Designing a nanobody against a Nostocales TPR protein

The target is a tetratricopeptide TPR_1 repeat-containing protein from Nostocales.

Target sequence: MKKITLALGMAVLGAIVSSPKVFAENLNQSAPILVAEAQTQLKPQLQLPSIRPQSTPNSNPGNSNNIETLLNQAAEYLEKDDYDKVIGNCNQVLQQDKNNYGAYILRGIAYTQLEKYQPAVDDFNHAIRIEPNSHYSYFGRGFARVHLKEYEQSIADFNQTIKLESDFAHAYFWRGIAQGYSGNKQGAIADLKQAAELYKKQNKPESAKMALDLLKQIS

Starting nanobody, numbered sequentially along the chain: QVQLVESGGGVVQPGRSLRLSCAASGFTFSTSSMGWYRQAPGKQRELVASILGNFGLTYYADSVKGRFTISRDNSKNTMYLQMNSLKPEDTAVYYCAKLNAFIDPTSASVWGQGTQVTVSS

A model of the two together, with the target as the first chain:
């Protein structure tokens, strides 16, 4: 009797919070969107500050230059969508330096782009171990985990991404999706609203409209 | 290697319908984000409709919402765009695209060659 009554009460409290119309009105009242702000946006997340290795001059130029050359080529292959060559170069780097952050990041991205999400998670795990303050490594792992339907773990990764980079619109977008599928509709609504606002500020109006449209579908 | 081949374009009168097809190969189609873009003469290419991964989520540009329907058939590795109530402003080259939702939910990484849709009397 108590469990049934509580479950019915929770279902009523969990009823759809708002229609898409009510949600759009709340967004307009809460955070007006300015076209001029959107035009000052940063470029997409592939501009990773930690994606390329930092090289230093040293007395052993053959090994250091070889690793740097392989990683620079891998980054160029990534820009050309040549993901198999990215992986090949990163494999050679990791044979020479098994703790190379750049190789794990680039290979993790390439695996993600090939939709090989479990290998991508494994590489981002290594990247996080080496550079625990890399917001992009947490985002990459979270993105792969969403596609593996590991929603609670992906939400934790997006939480860390946002903690490290609070204006990273994609983290709110994907956390909103993960929260919707995990049953947290209020969290999904809040995240998709925030993603839409950041996308508009960053001059990505189509991405902002997609976030708002998804909000309608999840609600 | 990823390949996308569009078909189903043509010349039609206003108010008529067309169905575009995109045959895909070289990647895991059923879990991929896919989209239709179009480019009218002298304009920038724009996203018309998309399917986000295997999440059952779709997007439509305001100019086509209610008239166009995107769908996919995973058993045939084929995406469709049903275009109803066509208007002259729908005249464009239509491109199938594999989206790169990791970069941006509206970013395209691979394009087909395009198929012409012309809506005129």
């Amino acid at each position: 009797m108590k469990k049934i009554t509580l479950a019915l009460g929770m279902a009523v409290l969990g009823a759809i919070v708002s229609s898409p119309k009510v949600f759009a009105e709340n967004l307009n009242q809460s955070a007006p969107i300015l076209v001029a702000e959107a035009q000052t946006q940063l470029k997409p997340q592939l501009q990773l500050p930690s994606i390329r290795p930092q090289s230093t001059p040293n007395s052993n130029p053959g090994n250091s230059n070889n690793i740097e050359t392989l990683l620079n080529q891998a980054a160029e292959y990534l820009e050309k969508d040549d993901y198999d060559k990215v992986i090949g170069n990163c494999n050679q780097v990791l044979q020479q330096d098994k703790n190379n952050y750049g190789a794990y990041i680039l290979r993790g991205i390439a695996y993600t782009q090939l939709e090989k999400y479990q290998p991508a998670v494994d590489d981002f795990n290594h990247a996080i171990r080496i550079e625990p303050n890399s917001h992009y490594s947490y985002f990459g792992r979270g993105f792969a985990r969403v596609h593996l339907k590991e929603y609670e773990q992906s939400i934790a990764d997006f939480n860390q991404t946002i903690k490290l980079e609070s204006d990273f619109a994609h983290a709110y977008f994907w956390r909103g999706i993960a929260q919707g599928y995990s049953g947290n509709k209020q969290g999904a609504i809040a995240d998709l609203k925030q993603a839409a606002e950041l996308y508009k500020k960053q001059n990505k109006p189509e991405s902002a409209k997609m976030a708002l449209d998804l909000l309608k579908q999840i609600s | 290697q990823v390949q996308l081949v569009e078909s189903g374009g043509g010349v039609v009168q206003p108010g008529r319908s067309l169905r575009l097809s995109c045959a895909a190969s070289g990647f895991t189609f059923s879990t991929s984000s896919m989209g239709w873009y179009r480019q009218a003469p002298g304009k920038q290419r724009e996203l018309v409709a998309s399917i986000l991964g295997n999440f059952g989520l779709t997007y439509y540009a305001d100019s086509v919402k209610g008239r166009f329907t995107i769908s996919r058939d995973n058993s045939k590795n084929t995406m469709y765009l049903q275009m109803n109530s066509l208007k002259p402003e729908d005249t464009a080259v239509y491109y199938c695209a594999k989206l790169n939702a990791f970069i941006d939910p509206t970013s395209a990484s691979v394009w087909g060659q395009g198929t012409q849709v012309t809506v005129s009397s």

Every structure here, like every gain, loss or tie, is computed rather than measured.

1. What does Ala101→Leu/Pro105→Leu in the binder's CDR3 do? The variant ranks about level with the starting design, which remains the running best. Leu101 keeps alanine's contacts with target Phe143 and Trp174 and adds a backbone hydrogen bond to His170. Leu105 covers target Phe173, Tyr199 and Met210, as proline does, and also reaches His170 and Ser207. However, the binder shifts and its Leu52 and Leu57 lose some packing, which may cancel the gains.

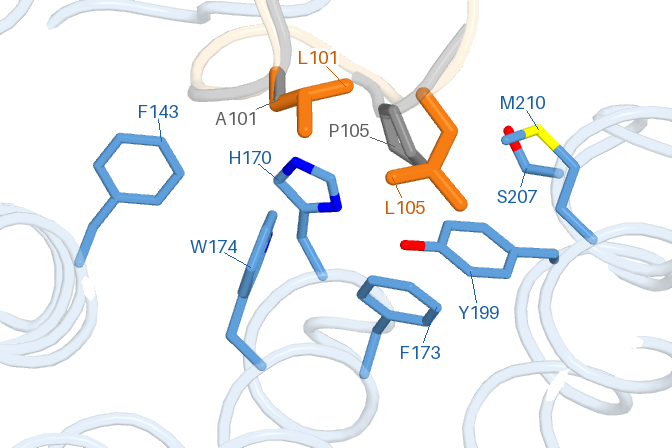
Ala101→Leu/Pro105→Leu near target Phe143, His170, Phe173 and Trp174, with old side chains gray, new ones orange and target residues blue. Only one of the repeated predictions is pictured each time, with dashes for its possible hydrogen bonds; a bond that most other predictions lack is treated as absent in the text.

2. How does Thr31→Gln/Ser32→Asn in CDR1 fare? It ranks far lower. In the running best, Thr31 grazes target Glu115 and His147, while Ser32 hydrogen-bonds to Glu115. Longer amides may not fit where a small hydroxyl meets the carboxylate, but the variant cannot be placed reliably, and neither mutation can be singled out.

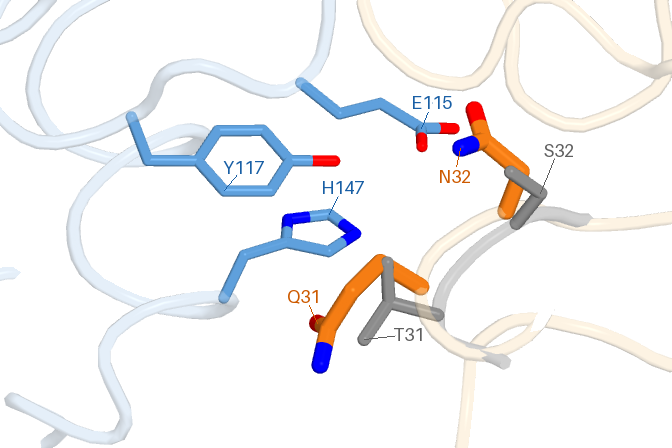
Thr31→Gln/Ser32→Asn laid onto the earlier pose, beside target Glu115, Tyr117 and His147.

3. What follows from Leu57→Ile/Phe102→Ile, in CDR2 and CDR3? The pair is predicted to be very harmful, and its binding mode is uncertain. Beforehand, Leu57 lies against target Ile177, Leu214 and Gln217, and Phe102 fills a pocket formed by the target's Ile109, Thr112, Tyr136, Phe139, Gly140 and Phe143. Isoleucine probably fills this aromatic-rich site less well than a flat ring, though the altered branching at position 57 could also matter.

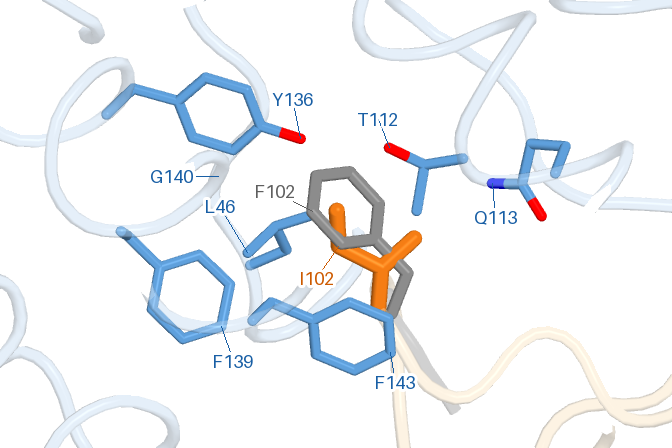
Phe102→Ile with target Thr112, Tyr136, Phe139 and Phe143.

4. Where does Gly56→Asp/Pro105→Leu, in CDR2 and CDR3, rank? It ranks higher and becomes the running best. Gly56 only skims target Tyr181 and Gln217, whereas Asp56 makes a backbone hydrogen bond to Tyr181. Leu105 retains proline's hydrophobic partners and adds target Ser207, which loses its hydrogen bond to binder Thr106. Binder Asp62 also nears the like-charged target Asp213. The new bond, the fuller packing or both may outweigh these costs.

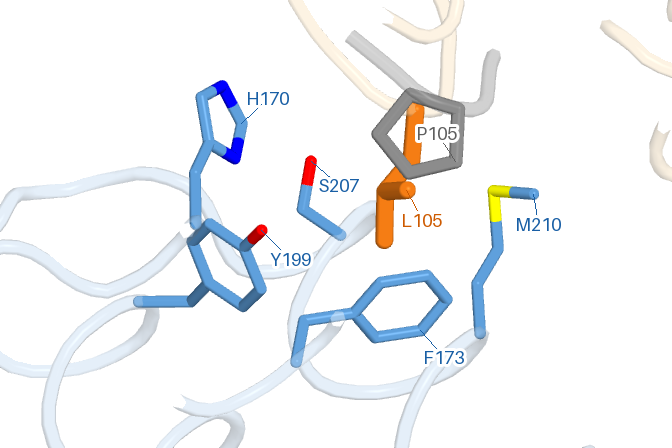
Pro105→Leu among target Phe173, Tyr199, Ser207 and Met210.

5. What is the effect of Asn100→Ser in CDR3? It is computed to be unfavorable. Asn100 hydrogen-bonds to target Gln113, which the shorter serine hardly reaches, so the amide's length appears useful. Elsewhere, binder Ile103 settles against that glutamine, and binder Tyr59 loses its packing with target Asp213.

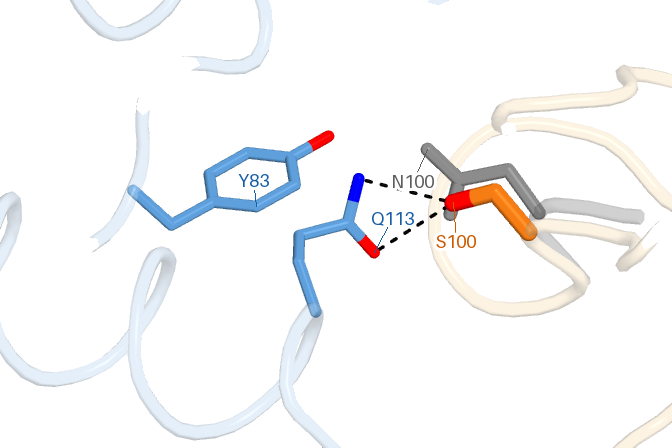
Asn100→Ser beside target Tyr83 and Gln113.

6. How does Ala101→Leu/Ser109→Asn in CDR3 compare? It is predicted to be helpful, and both mutations are carried forward. Ala101 by now rests only on target Trp174; leucine also spans to Phe143 and forms a backbone hydrogen bond to His170. Ser109 brushes target Asp81, and asparagine adds equally faint contacts with Tyr83 and Gln113. The binder moves, its Leu52 leaving target Phe173 and Trp174 and its Asp104 losing a hydrogen bond to target Ser207. Better coverage of the aromatic surface is a plausible cause, but Leu101 also appears in the tied variant 1, so it cannot take sole credit.

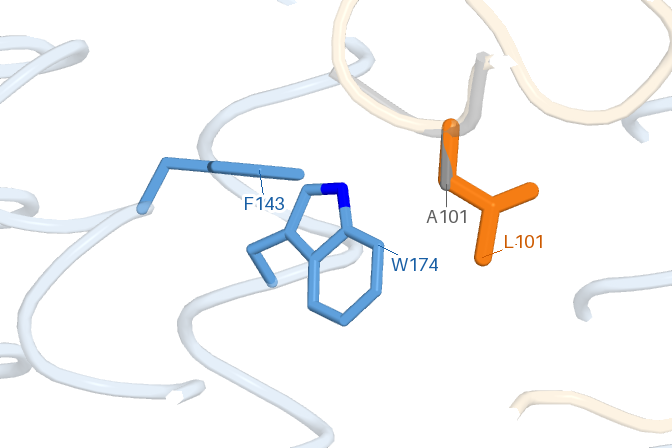
Ala101→Leu against target Phe143 and Trp174.

7. What happens with Tyr59→Trp in CDR2? The mutation is predicted to be harmless but no improvement, so tyrosine stays. Tyr59 lies along target Lys209, Met210 and Asp213. Tryptophan gives up the lysine and hydrogen-bonds to the aspartate, while in the shifted complex binder framework Lys65 loses its salt bridge to that same aspartate. These polar interactions may roughly offset each other.

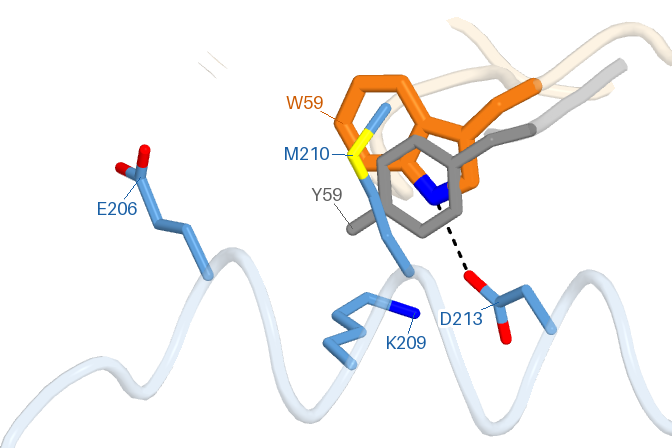
Tyr59→Trp near target Lys209, Met210 and Asp213.

8. How does Phe55→Thr/Ile103→Glu, in CDR2 and CDR3, turn out? It ranks far lower, with no trustworthy model of the complex. Phe55 normally covers target Val146, His147, Trp174, Ile177 and Tyr181, while Ile103 lightly touches target Leu46 and His170. Threonine is probably too small for that broad, mostly hydrophobic patch, and a charge at position 103 may carry its own cost.

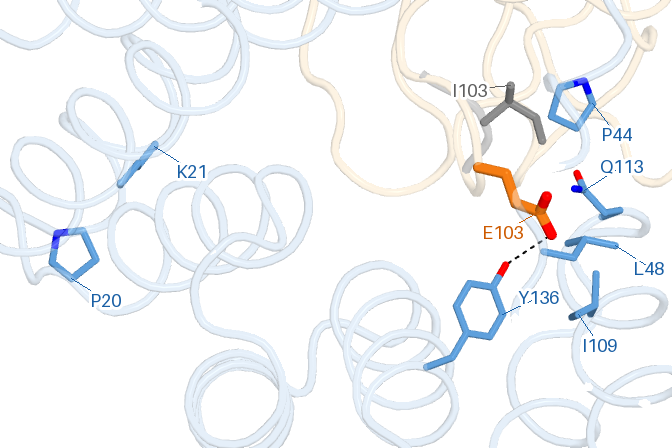
Ile103→Glu with target Pro44, Leu48, Gln113 and Tyr136.

9. What comes of Ile103→Arg/Asn109→Asp in CDR3? The pair is computed to be neutral and is not kept. Both positions previously make only glancing contacts. Arg103 now leans on target Leu46, forms a salt bridge with Asp81 and makes a backbone hydrogen bond to His170, while Asp109 meets target Asp81 and hydrogen-bonds to Tyr83. As the binder shifts, however, its Leu101 and Phe102 lose their backbone bonds to target His170, perhaps erasing the benefit.

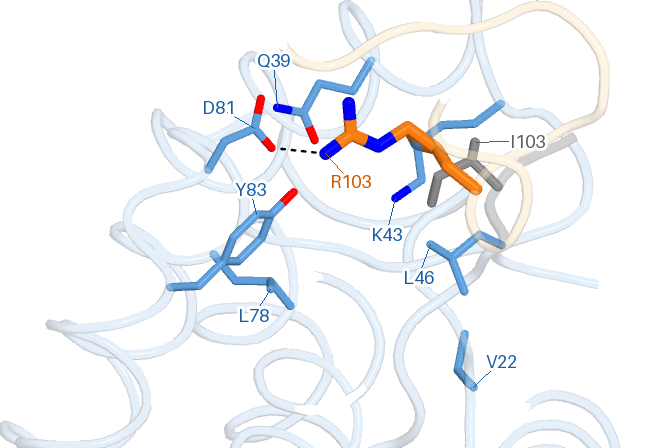
Ile103→Arg near target Leu46, Asp81 and Tyr83.

10. What does Phe55→Trp/Leu105→Phe, in CDR2 and CDR3, do? It is computed to be strongly unfavorable. Phe55 already fits against the target patch around Trp174 and Tyr181, and Leu105 sits among target His170, Phe173, Tyr199, Ser207 and Met210. Bulkier side chains may overfill either site, although the variant's placement is too uncertain to show a clash.

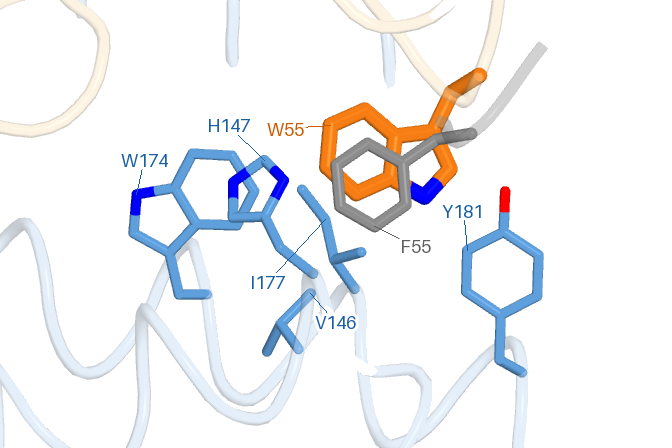
Phe55→Trp with target Val146, His147, Trp174, Ile177 and Tyr181.

11. Where does Phe102→Gly in CDR3 rank? It ranks far lower, and no dependable arrangement emerges. Glycine removes the ring that lies against target Thr112, Phe139, Gly140 and Phe143, and may loosen a backbone that hydrogen-bonds to target His170. Because this mutation comes alone, it points directly to the importance of position 102.

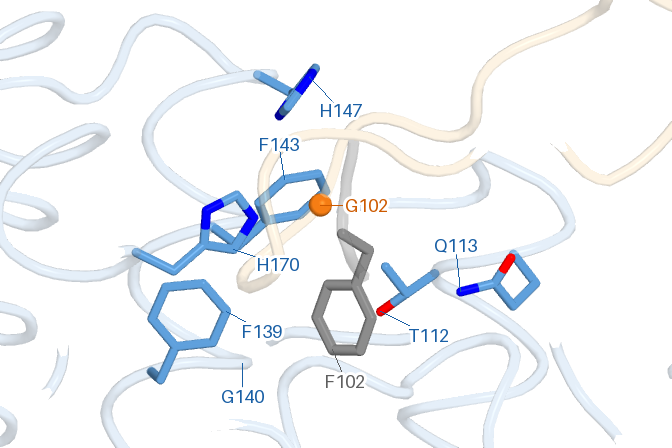
Phe102→Gly laid onto the earlier pose, with target Thr112, Phe139, Gly140 and Phe143.

12. How does Leu101→His/Leu105→Met in CDR3 fare? The pair is predicted to be very harmful and leaves the binder's position unresolved. In the running best, Leu101 covers target Phe143 and Trp174, and Leu105 occupies the site around target Phe173 and Tyr199. Histidine is more polar and methionine more flexible, so either might suit these aromatic surfaces less well.

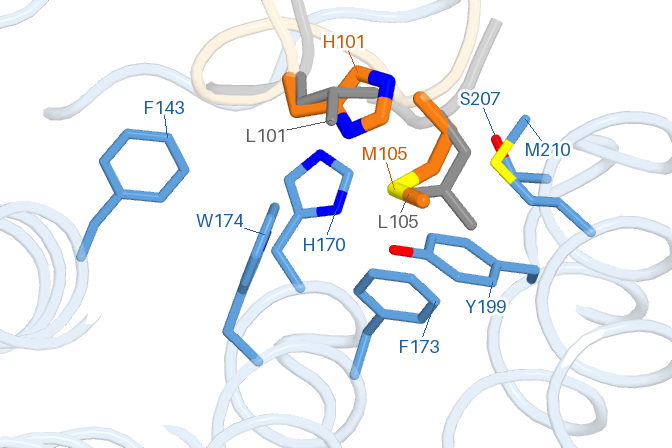
Leu101→His/Leu105→Met near target Phe143, Phe173, Trp174 and Tyr199.

13. What is the result of Ile103→Leu/Asn109→Val in CDR3? The variant ranks far lower. Leu103 turns isoleucine's faint contact with target Leu46 into packing, and binder Phe102 also reaches that residue as the complex rearranges. Val109 still brushes target Asp81 and Tyr83 but no longer Gln113. These modest differences do not explain so large a drop.

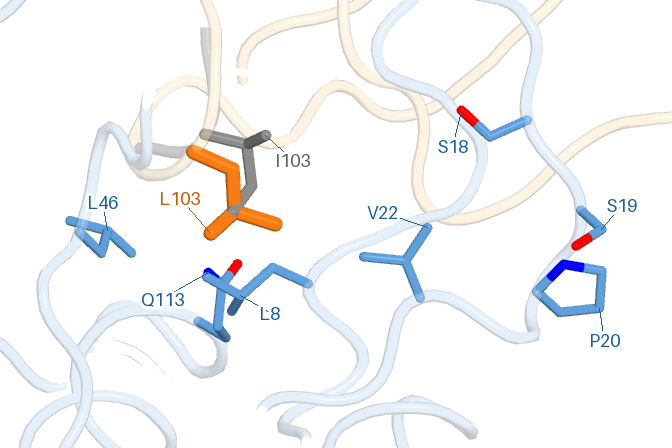
Ile103→Leu with target Pro20, Val22, Leu46 and Gln113.

14. What follows from Tyr59→Val/Ile103→Asp, in CDR2 and CDR3? It is computed to be strongly unfavorable, without a credible docked structure. Valine probably cannot match the reach of Tyr59 across target Lys209, Met210 and Asp213, and aspartate puts a charge where Ile103 skims target Leu46. As in variant 8, the acid arrives alongside the loss of an aromatic ring, so their effects cannot be separated.

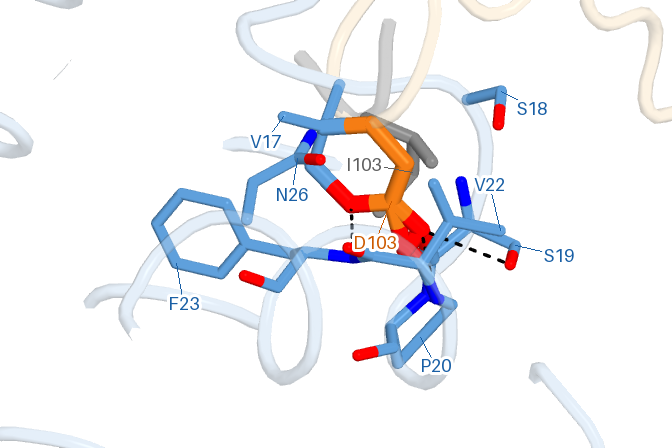
Ile103→Asp with target Ser18, Pro20, Val22 and Phe23.

15. How does Phe102→Trp in CDR3 compare? It ranks higher and becomes the running best. Tryptophan keeps phenylalanine's contacts, extends to target Leu46, Ile109 and Tyr136, and hydrogen-bonds to that tyrosine. The larger indole, with its NH donor, seems to fill the pocket more completely. In the adjusted complex, binder Leu52 meets target Met210 and binder Leu105 gains a backbone hydrogen bond to target Ser207, while binder Tyr59 leaves target Lys209.

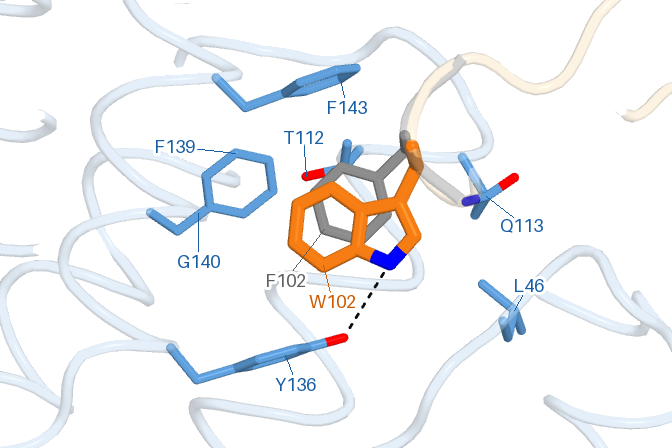
Phe102→Trp among target Leu46, Thr112, Tyr136, Phe139 and Phe143.

The best design overall carries Gly56→Asp/Ala101→Leu/Phe102→Trp/Pro105→Leu/Ser109→Asn. It ranks far higher than the start, and its interface is predicted with moderate confidence.

Final sequence: QVQLVESGGGVVQPGRSLRLSCAASGFTFSTSSMGWYRQAPGKQRELVASILGNFDLTYYADSVKGRFTISRDNSKNTMYLQMNSLKPEDTAVYYCAKLNLWIDLTSANVWGQGTQVTVSS

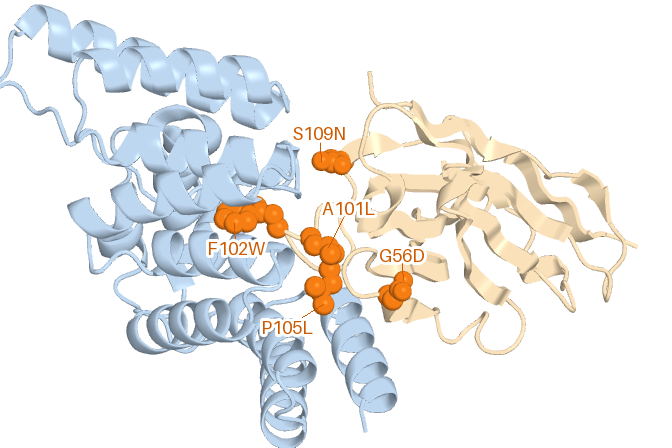
The final complex, with the target pale blue, the binder pale orange and side chains that differ from the start as orange spheres.

Against this target, the predictions favor a binder that lays hydrophobic side chains on the aromatic-rich helices. The clearest preference is a large aromatic at binder position 102, with tryptophan ahead of phenylalanine and glycine far behind. Leucine at 101, over target Phe143 and Trp174, leucine at 105, beside target Phe173 and Tyr199, and phenylalanine at 55 complete this core, though the evidence for each comes from paired mutations. Position 59 accepts tyrosine or tryptophan.

Around the core, the predictions favor asparagine over serine at binder position 100, within reach of target Gln113. The best design also keeps binder Ser32 and Lys98 paired with target Glu115, and binder Lys65 with target Asp213. Besides stripping the ring from 102, the changes to avoid, each tested only in combination, are amides at 31 and 32, larger rings at 55 and 105, histidine at 101 with methionine at 105, leucine at 103 with valine at 109, and an acid at 103 together with a small residue at 55 or 59.